# Editing a minibinder against Kelch domain containing 3

Target, Kelch domain containing 3: MPRWTVHLEGGPRRVNHAAVAVGHQVFSFGGYCSGEDYETLRQIDVHVFNAVSLRWRKLPPSACIPSKVPYMRYGHTAVLIDDTIYIWGGRNDTEGACNVLYTFTPGNEQWATPRVSGQIPGARDGHSACVFEKTMLFLVDMSS

Starting binder: MRVRLPDAEVTVLPRRDRGKLIVDVYVRVGRRVYAARAVLPIREMIPGEVILFPLAYRNRRGRPRGVAVEIMRV

A model of the two together, with the target as the first chain:
Amino acid sequence: MPRWTVHLEGGPRRVNHAAVAVGHQVFSFGGYCSGEDYETLRQIDVHVFNAVSLRWRKLPPSACIPSKVPYMRYGHTAVLIDDTIYIWGGRNDTEGACNVLYTFTPGNEQWATPRVSGQIPGARDGHSACVFEKTMLFLVDMSS
Amino acid sequence: MRVRLPDAEVTVLPRRDRGKLIVDVYVRVGRRVYAARAVLPIREMIPGEVILFPLAYRNRRGRPRGVAVEIMRV
Repeated sequence: MPRWTVHLEGGPRRVNHAAVAVGHQVFSFGGYCSGEDYETLRQIDVHVFNAVSLRWRKLPPSACIPSKVPYMRYGHTAVLIDDTIYIWGGRNDTEGACNVLYTFTPGNEQWATPRVSGQIPGARDGHSACVFEKTMLFLVDMSS
Repeated sequence: MRVRLPDAEVTVLPRRDRGKLIVDVYVRVGRRVYAARAVLPIREMIPGEVILFPLAYRNRRGRPRGVAVEIMRV
């Protein structure tokens, strides 16, 4: 089996970002880089790696209503279910940890905030997630 | 899913059994293992509804701790 090695030259230089593969593209959302501005509530950065061309590009800011677009953050998770990327959690230095669910649709580059209900826990960052058959599972540390 | 916490290792194992979502959760603290199972009929799950499935354990110092699995079908 050939081994893929992704060189990040020209791509994001961050930790605690969330990345999701969709077809031949890898979408990277936000993440932490020392010295960057996480106090201003600017839109989350979206970088796309094309595995055919081997190039990164940064998406322009979305024209969606501001409340539908997550602000720049780190410590969030991203998972792909069908053709929709779900982004949960993370933190920004002004708003702190987040408990709003966001979706990003790669096909039309649109953001949304789907309705969530039930036992919605407090905002958090640094959590782990997996997906099983259209079901998202997030591990939460409930200490104290 | 396998997650290392400061004082525990957590394993989350989802599977489907005849229209039920089975979620096994194990918390290892040294030689001790705490286990719980959620059994969720898929037809009764409401898309977008978060279900919180907690599991309590004690760390190596005997202090009470907890984890939970947030489960949401889309």

All structures and binding effects here are computed estimates that await experimental confirmation.

## Round 1: Val3 to Met and Glu49 to Asp

Q: Are the binder edits Val3 to Met and Glu49 to Asp likely to hurt the interaction?

A: Yes, they are predicted to hurt it. In the starting binder, Val3 in strand 1 rests against target Ser128 and Leu139, while Glu49 in strand 5 grazes target Ser117 and Gly118. The variant cannot be placed reliably, and neither edit can be blamed alone. The starting binder remains the template, meaning the best design so far, on which each round builds.

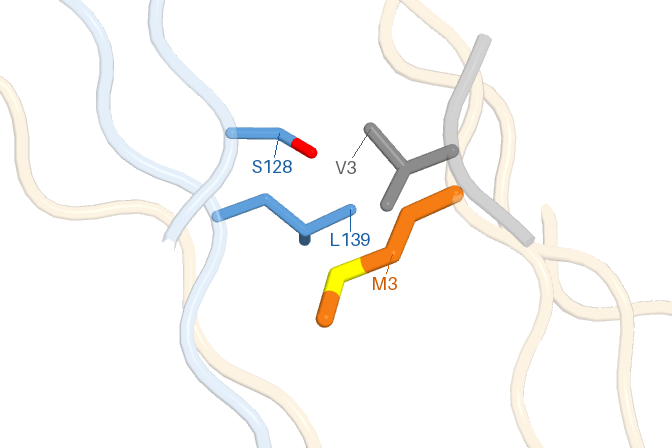
Val3 to Met beside target Ser128 and Leu139, with the old side chain gray, the new one orange and target residues blue. Throughout, dashed lines are the polar contacts of just the one model drawn; the text follows the consensus of the predictions, so the two can differ.

## Round 2: Glu70 to His

Q: Verdict on Glu70 to His?

A: Predicted to be beneficial. This strand 6 position keeps its packing against target Pro121, Phe138 and Val140, and its backbone pairing with Phe138. Histidine trades a salt bridge with target Arg124 for a hydrogen bond to the backbone of target Gln119. A ring may suit this largely nonpolar patch better than a carboxylate, though contacts also shift elsewhere. His70 joins the template.

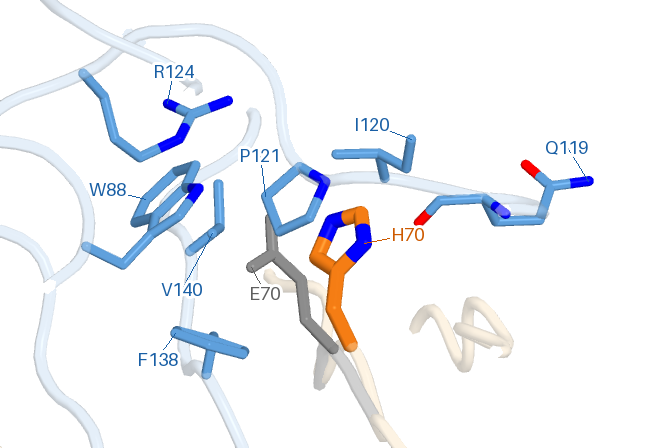
Glu70 to His among target Gln119, Pro121, Arg124, Phe138 and Val140.

## Round 3: Pro14 to Trp

Q: How does Pro14 to Trp affect affinity?

A: Predicted affinity decreases. Binder Pro14, in strand 2, lies against target Phe132 and Leu137. Tryptophan keeps both and reaches target Cys130, but binder Ile42, Ile71 and Met72 each lose packing. The bulky ring may gain locally while disturbing the wider fit. Pro14 stays.

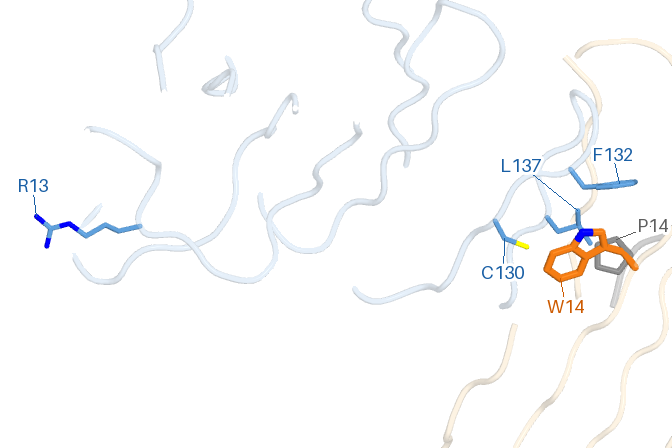
Pro14 to Trp near target Cys130, Phe132 and Leu137.

## Round 4: Gly66 to Ala

Q: Does the design bind worse than the template after Gly66 to Ala?

A: No, it is predicted to bind about the same. The backbone of binder Gly66, in strand 6, already hydrogen-bonds to target Met142 and Ser143. Alanine adds a bond to the backbone of that serine, with no evident benefit. The edit is set aside.

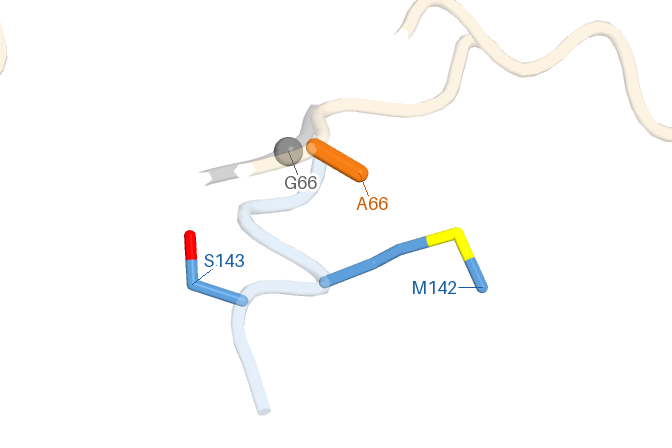
Gly66 to Ala beside target Met142 and Ser143.

## Round 5: Gly48 to Ile

Q: What does Gly48 to Ile mean for target engagement?

A: Much weaker engagement is predicted. Binder Gly48, in strand 5, pairs backbone to backbone with target Ser117, whereas the variant has no dependable binding pose. Glycine may allow a close approach or backbone shape that a branched side chain prevents. The template keeps Gly48.

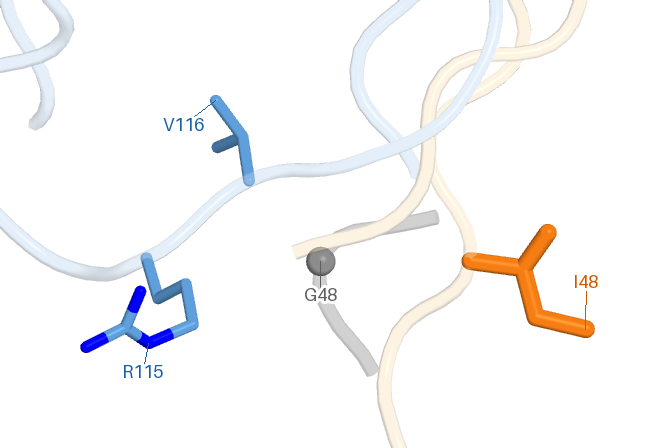
Gly48 to Ile, laid onto the template's pose, near target Arg115 and Val116.

## Round 6: Gly48 to Leu

Q: Is Gly48 to Leu an upgrade over the template?

A: No, it is a large predicted downgrade. The binder's placement, including its backbone bond to target Ser117, again becomes uncertain. Leucine branches farther from the backbone than isoleucine, so bulk or lost flexibility seems a likelier cause than the branch point. Gly48 stays.

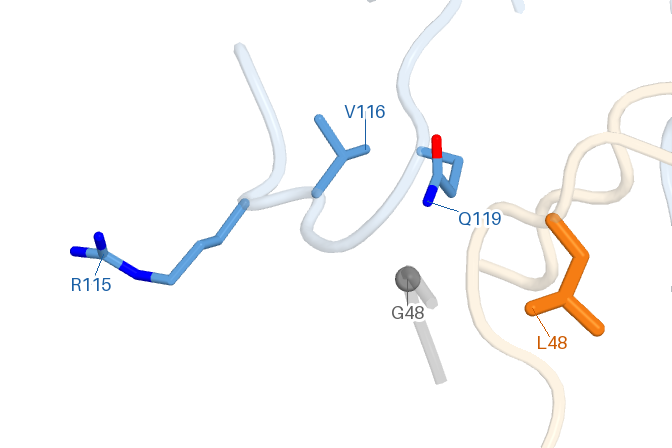
Gly48 to Leu, laid onto the template's pose, near target Arg115, Val116 and Gln119.

## Round 7: Val3 to His

Q: Could you tell me whether Val3 to His is likely to hurt the interaction?

A: No, it is expected to help. Histidine retains valine's contacts with target Ser128 and Leu139, reaches target His127 and hydrogen-bonds to Ser128. Binder Leu5, Val12 and Leu21 gain packing, while Ile42 and Met72 lose some. A ring that both packs and hydrogen-bonds may suit this partly polar spot better than valine or methionine. His3 is carried forward.

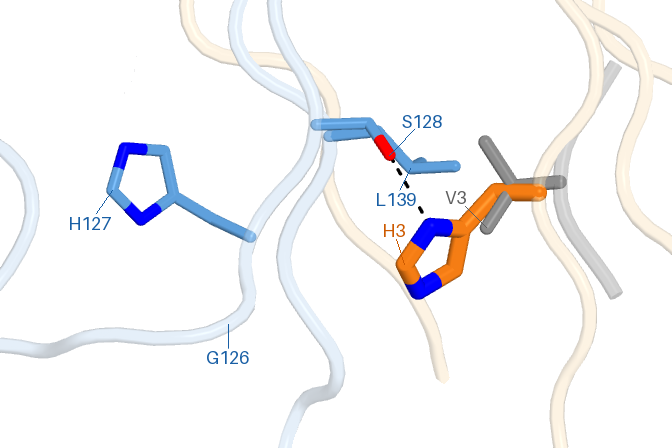
Val3 to His among target Gly126, His127, Ser128 and Leu139.

## Round 8: Pro54 to Val

Q: Verdict on Pro54 to Val?

A: Strongly detrimental in the prediction. Binder Pro54, in strand 5, only brushes target Met142, yet the variant lacks a credible pose. So slight a contact does not explain the loss; perhaps proline's ring holds the local backbone in shape. Pro54 is retained.

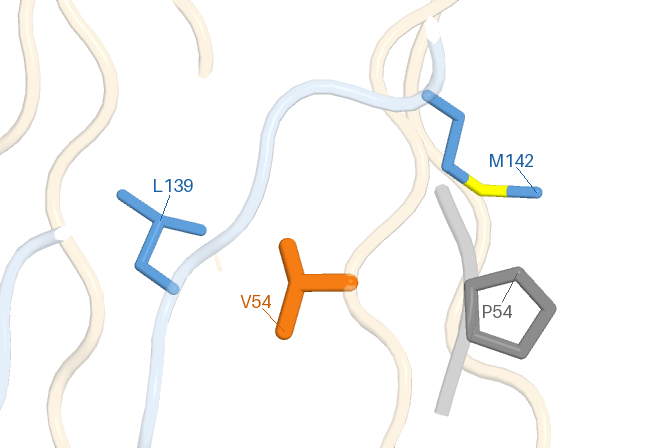
Pro54 to Val, laid onto the template's pose, near target Leu139 and Met142.

## Round 9: Gly66 to Ala

Q: With binder His3 in place, how does Gly66 to Ala affect affinity?

A: It has no discernible effect on computed affinity. Alanine preserves the backbone pairing with target Met142, adds packing against it and makes a backbone hydrogen bond to target Ser143. Extra contacts evidently need not improve a design. The template is unchanged.

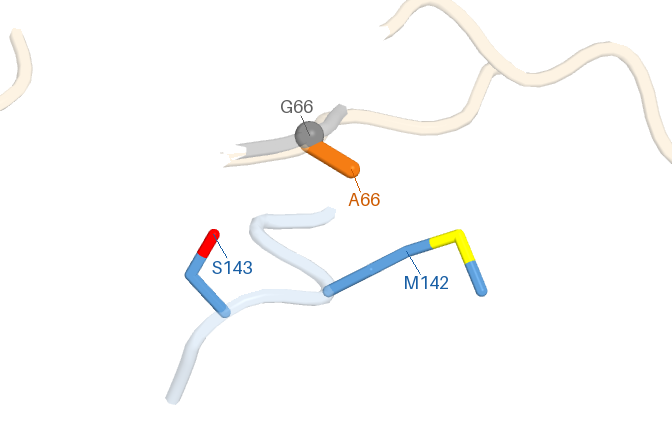
Gly66 to Ala with target Met142 and Ser143.

## Round 10: Leu21 to His

Q: Is the binder worse than the template after Leu21 to His?

A: Yes, it is predicted to bind far worse. Binder Leu21, in strand 3, sits against target Phe132 and Thr135. With histidine in this template, the complex is too uncertain for contacts to explain the drop. The edit is not adopted here.

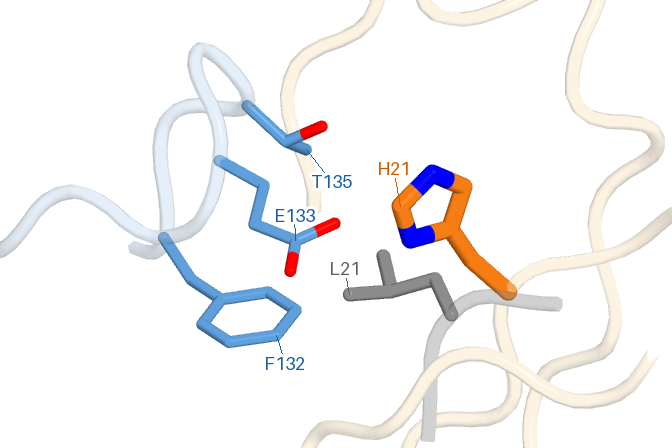
Leu21 to His near target Phe132, Glu133 and Thr135.

## Round 11: Ala68 to Met

Q: What consequence does Ala68 to Met have for target engagement?

A: Modelled engagement is much weaker. Binder Ala68, in strand 6, pairs with the backbone of target Val140 and nestles against target Met142. The variant yields no trustworthy pose, suggesting too little room for a long side chain where the strands meet. Ala68 stays.

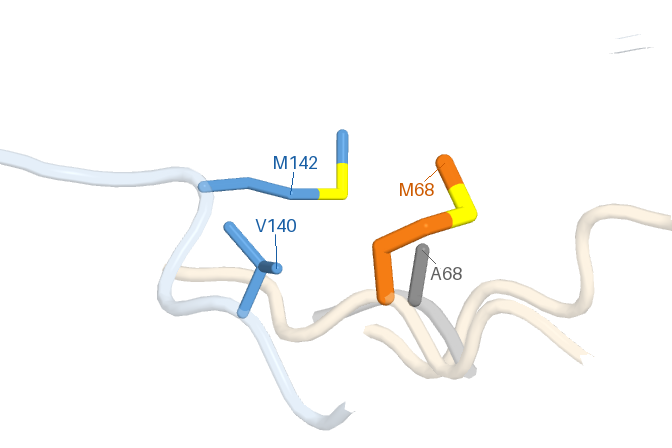
Ala68 to Met beside target Val140 and Met142.

## Round 12: Val67 to Met

Q: Is Val67 to Met an upgrade for binding?

A: No, it is a predicted sideways move. Either side chain at this strand 6 position contacts target Leu139, while packing elsewhere is both gained and lost. Neighboring side chains in a strand point opposite ways, which may be why binder position 67 tolerates methionine and 68 does not. The template keeps Val67.

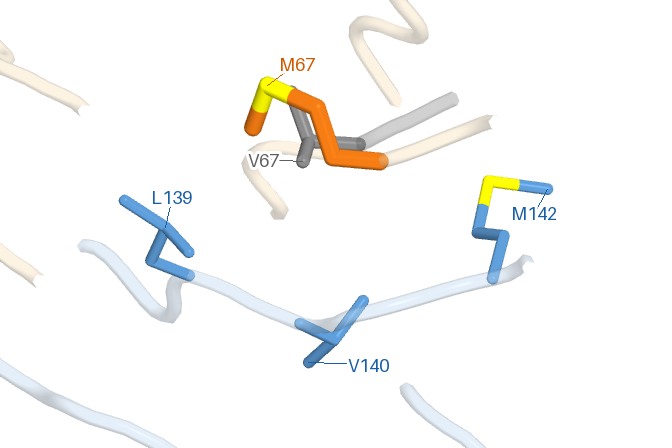
Val67 to Met near target Leu139, Val140 and Met142.

## Round 13: Arg65 to Phe and Arg73 to Leu

Q: Would Arg65 to Phe and Arg73 to Leu together hurt the interaction?

A: No, the predicted interaction stays about the same. Both sit in binder strand 6. Arg65 skims target Ser144, whereas phenylalanine leans on target Ser143. At binder position 73, leucine replaces hydrogen bonds to target Thr135 and the Glu133 backbone with packing against target Lys134. Gains and losses may cancel, but the individual effects are unknown. Neither edit is kept.

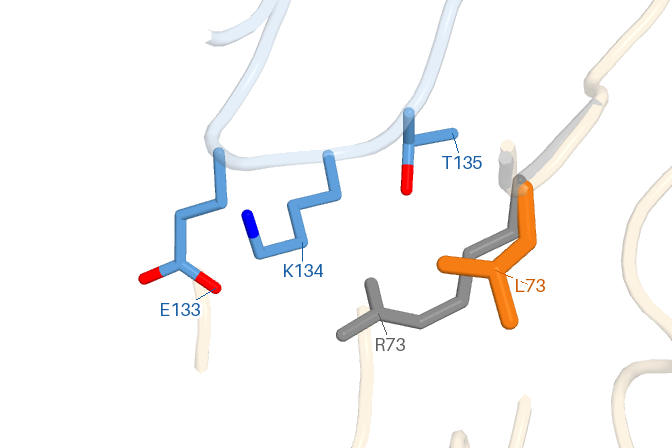
Arg73 to Leu beside target Glu133, Lys134 and Thr135.

## Round 14: Leu52 to Glu and Gly66 to Ala

Q: Verdict on Leu52 to Glu combined with Gly66 to Ala?

A: Beneficial, by prediction. Binder Glu52, in strand 5, keeps leucine's packing against target Gln119 and adds a backbone hydrogen bond to it, while binder His70 loses its bond to that residue. Binder Ala66 extends backbone pairing from target Met142 to Ser143. Alanine alone is neutral on this same template in round 9, so glutamate probably matters, by itself or through the combination. Both enter the template.

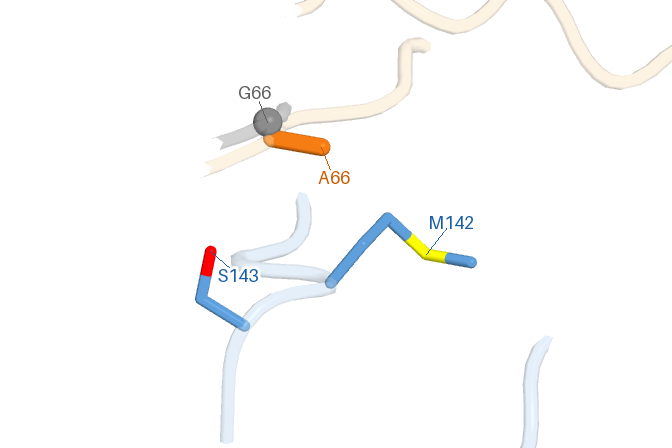
Gly66 to Ala next to target Met142 and Ser143.

## Round 15: Leu13 to Arg

Q: What is the effect of Leu13 to Arg on affinity?

A: No discernible change is predicted. Neither residue at this strand 2 position makes lasting contact with the target, which probably explains the tolerance for added charge. Binder Arg73 gains a hydrogen bond to the backbone of target Glu133 without clear benefit. Leu13 stays.

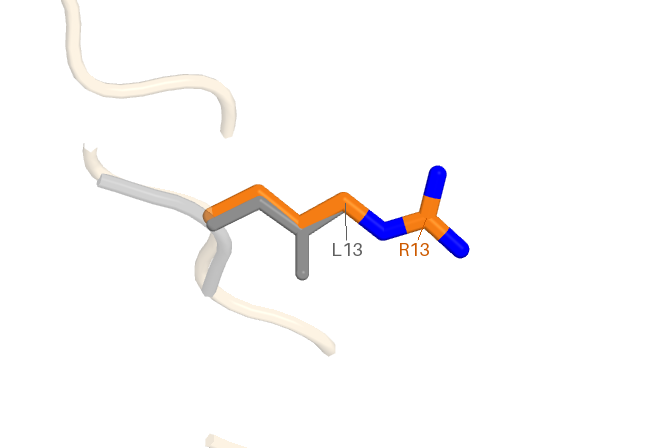
Leu13 to Arg, with no target residue close enough to draw.

## Round 16: Arg43 to Ala

Q: Does Arg43 to Ala leave the binder worse than the template?

A: No, modelled binding is about the same. This binder loop position has no stable target contact before or after, so the long, charged side chain appears dispensable. The template keeps Arg43.

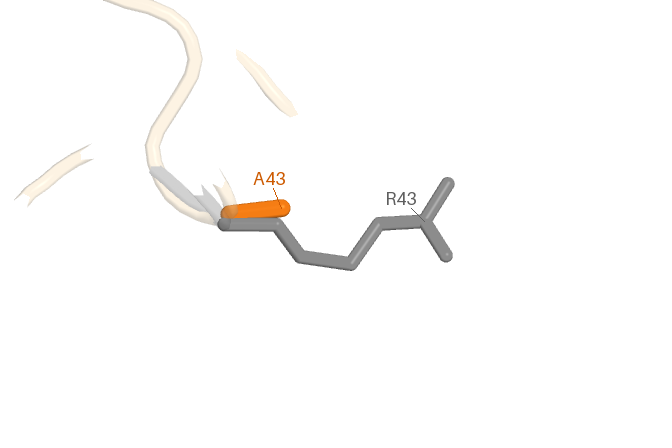
Arg43 to Ala, with no target residue near enough to show.

## Round 17: Glu49 to His

Q: What would you predict for target engagement after Glu49 to His?

A: Essentially no change is expected. Binder Glu49 lightly touches target Ser117 and Gly118; histidine settles against both and hydrogen-bonds to the serine. The new bond may merely replace one with water. The edit is dropped.

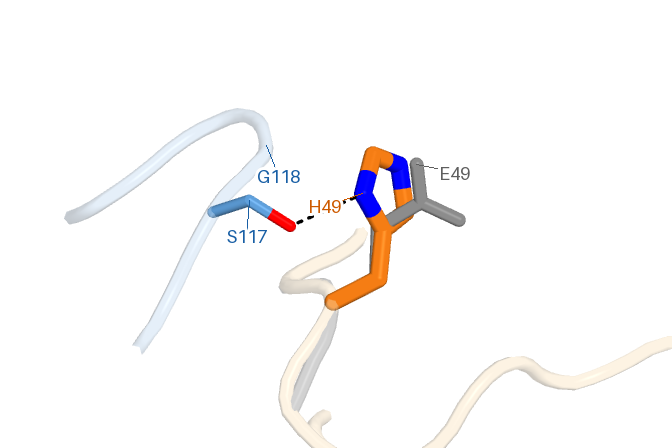
Glu49 to His beside target Ser117 and Gly118.

## Round 18: Met1 to Asp

Q: Is Met1 to Asp an upgrade over the template?

A: No, the prediction is a sideways move. Binder Met1, in strand 1, covers target Ser128, Ala129, Cys130 and Leu139, while the short, charged aspartate holds no steady contact. Binder His70 regains its bond to target Gln119 and binder Met72 its packing against target Leu101, which may compensate. Met1 stays.

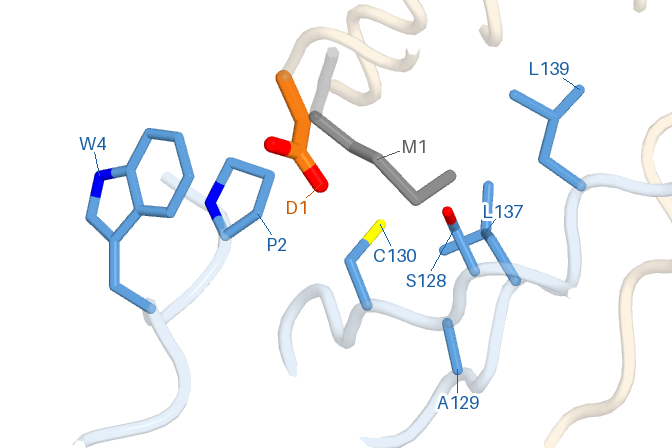
Met1 to Asp near target Ser128, Ala129, Cys130 and Leu139.

## Round 19: Leu21 to His

Q: Is Leu21 to His likely to hurt the current template's interaction with the target?

A: No, it is predicted to help. Histidine stays against target Phe132 and exchanges contact with target Thr135 for Glu133, a plausible neighbor for a polar ring. Binder Ile42 and Ile71 take up packing against target Thr135, binder His70 bonds to target Gln119 again, and binder Arg16 loses packing. This template differs from that of round 10 only by Glu52 and Ala66, so the effect appears to depend on that background, though the contacts do not show why. His21 is kept.

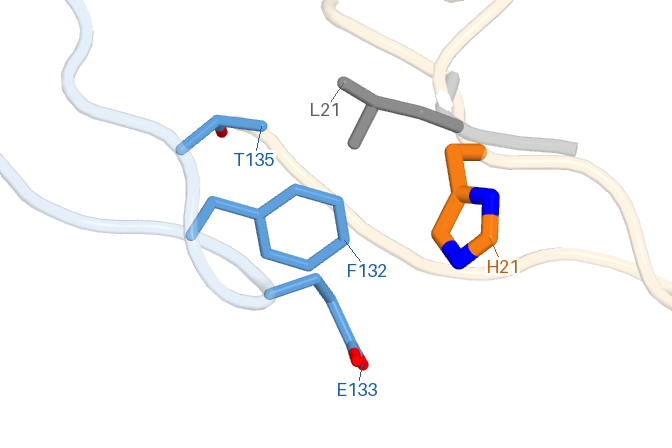
Leu21 to His beside target Phe132, Glu133 and Thr135.

## The resulting design

The best design carries Val3 to His, Leu21 to His, Leu52 to Glu, Gly66 to Ala and Glu70 to His. It is predicted to bind far better than the starting binder, with a confidently modelled interface.

Final sequence: MRHRLPDAEVTVLPRRDRGKHIVDVYVRVGRRVYAARAVLPIREMIPGEVIEFPLAYRNRRGRPRAVAVHIMRV

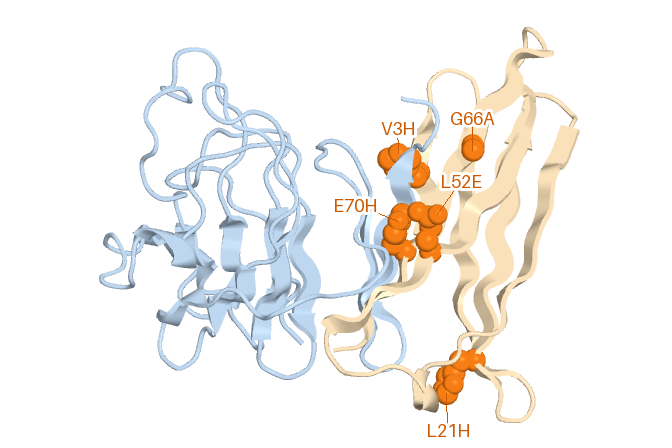
The final complex, with the target pale blue, the binder pale orange and side chains that differ from the start as orange spheres.

## What this target wants from a binder

The predictions favor an interface built on backbone pairing. Binder residues 66, 68, 70, 72 and 74 run along the target from Ser143 back to Lys134, while binder Gly48 and Val50 hold the target loop at Ser117 and Gln119. Nonpolar binder side chains, including Val10, Val12, Pro14, Val67, Val69 and Ile71, cover target Leu137 and Leu139.

Where packing and hydrogen bonding are both available, the predictions favor histidine: at binder position 3 by target Ser128, and at 70 by target Gln119 and Phe138. They also favor binder Glu52 with Ala66, and favor His21 only in the template containing that pair.

They argue against bulky residues at binder positions 14, 48 and 68, and against replacing Pro54 with valine. The edits tried at binder positions 1, 13, 43, 65, 67 and 73, and histidine at 49, make little predicted difference. Added contacts alone are a poor guide, and each edit needs judging in the design that will carry it.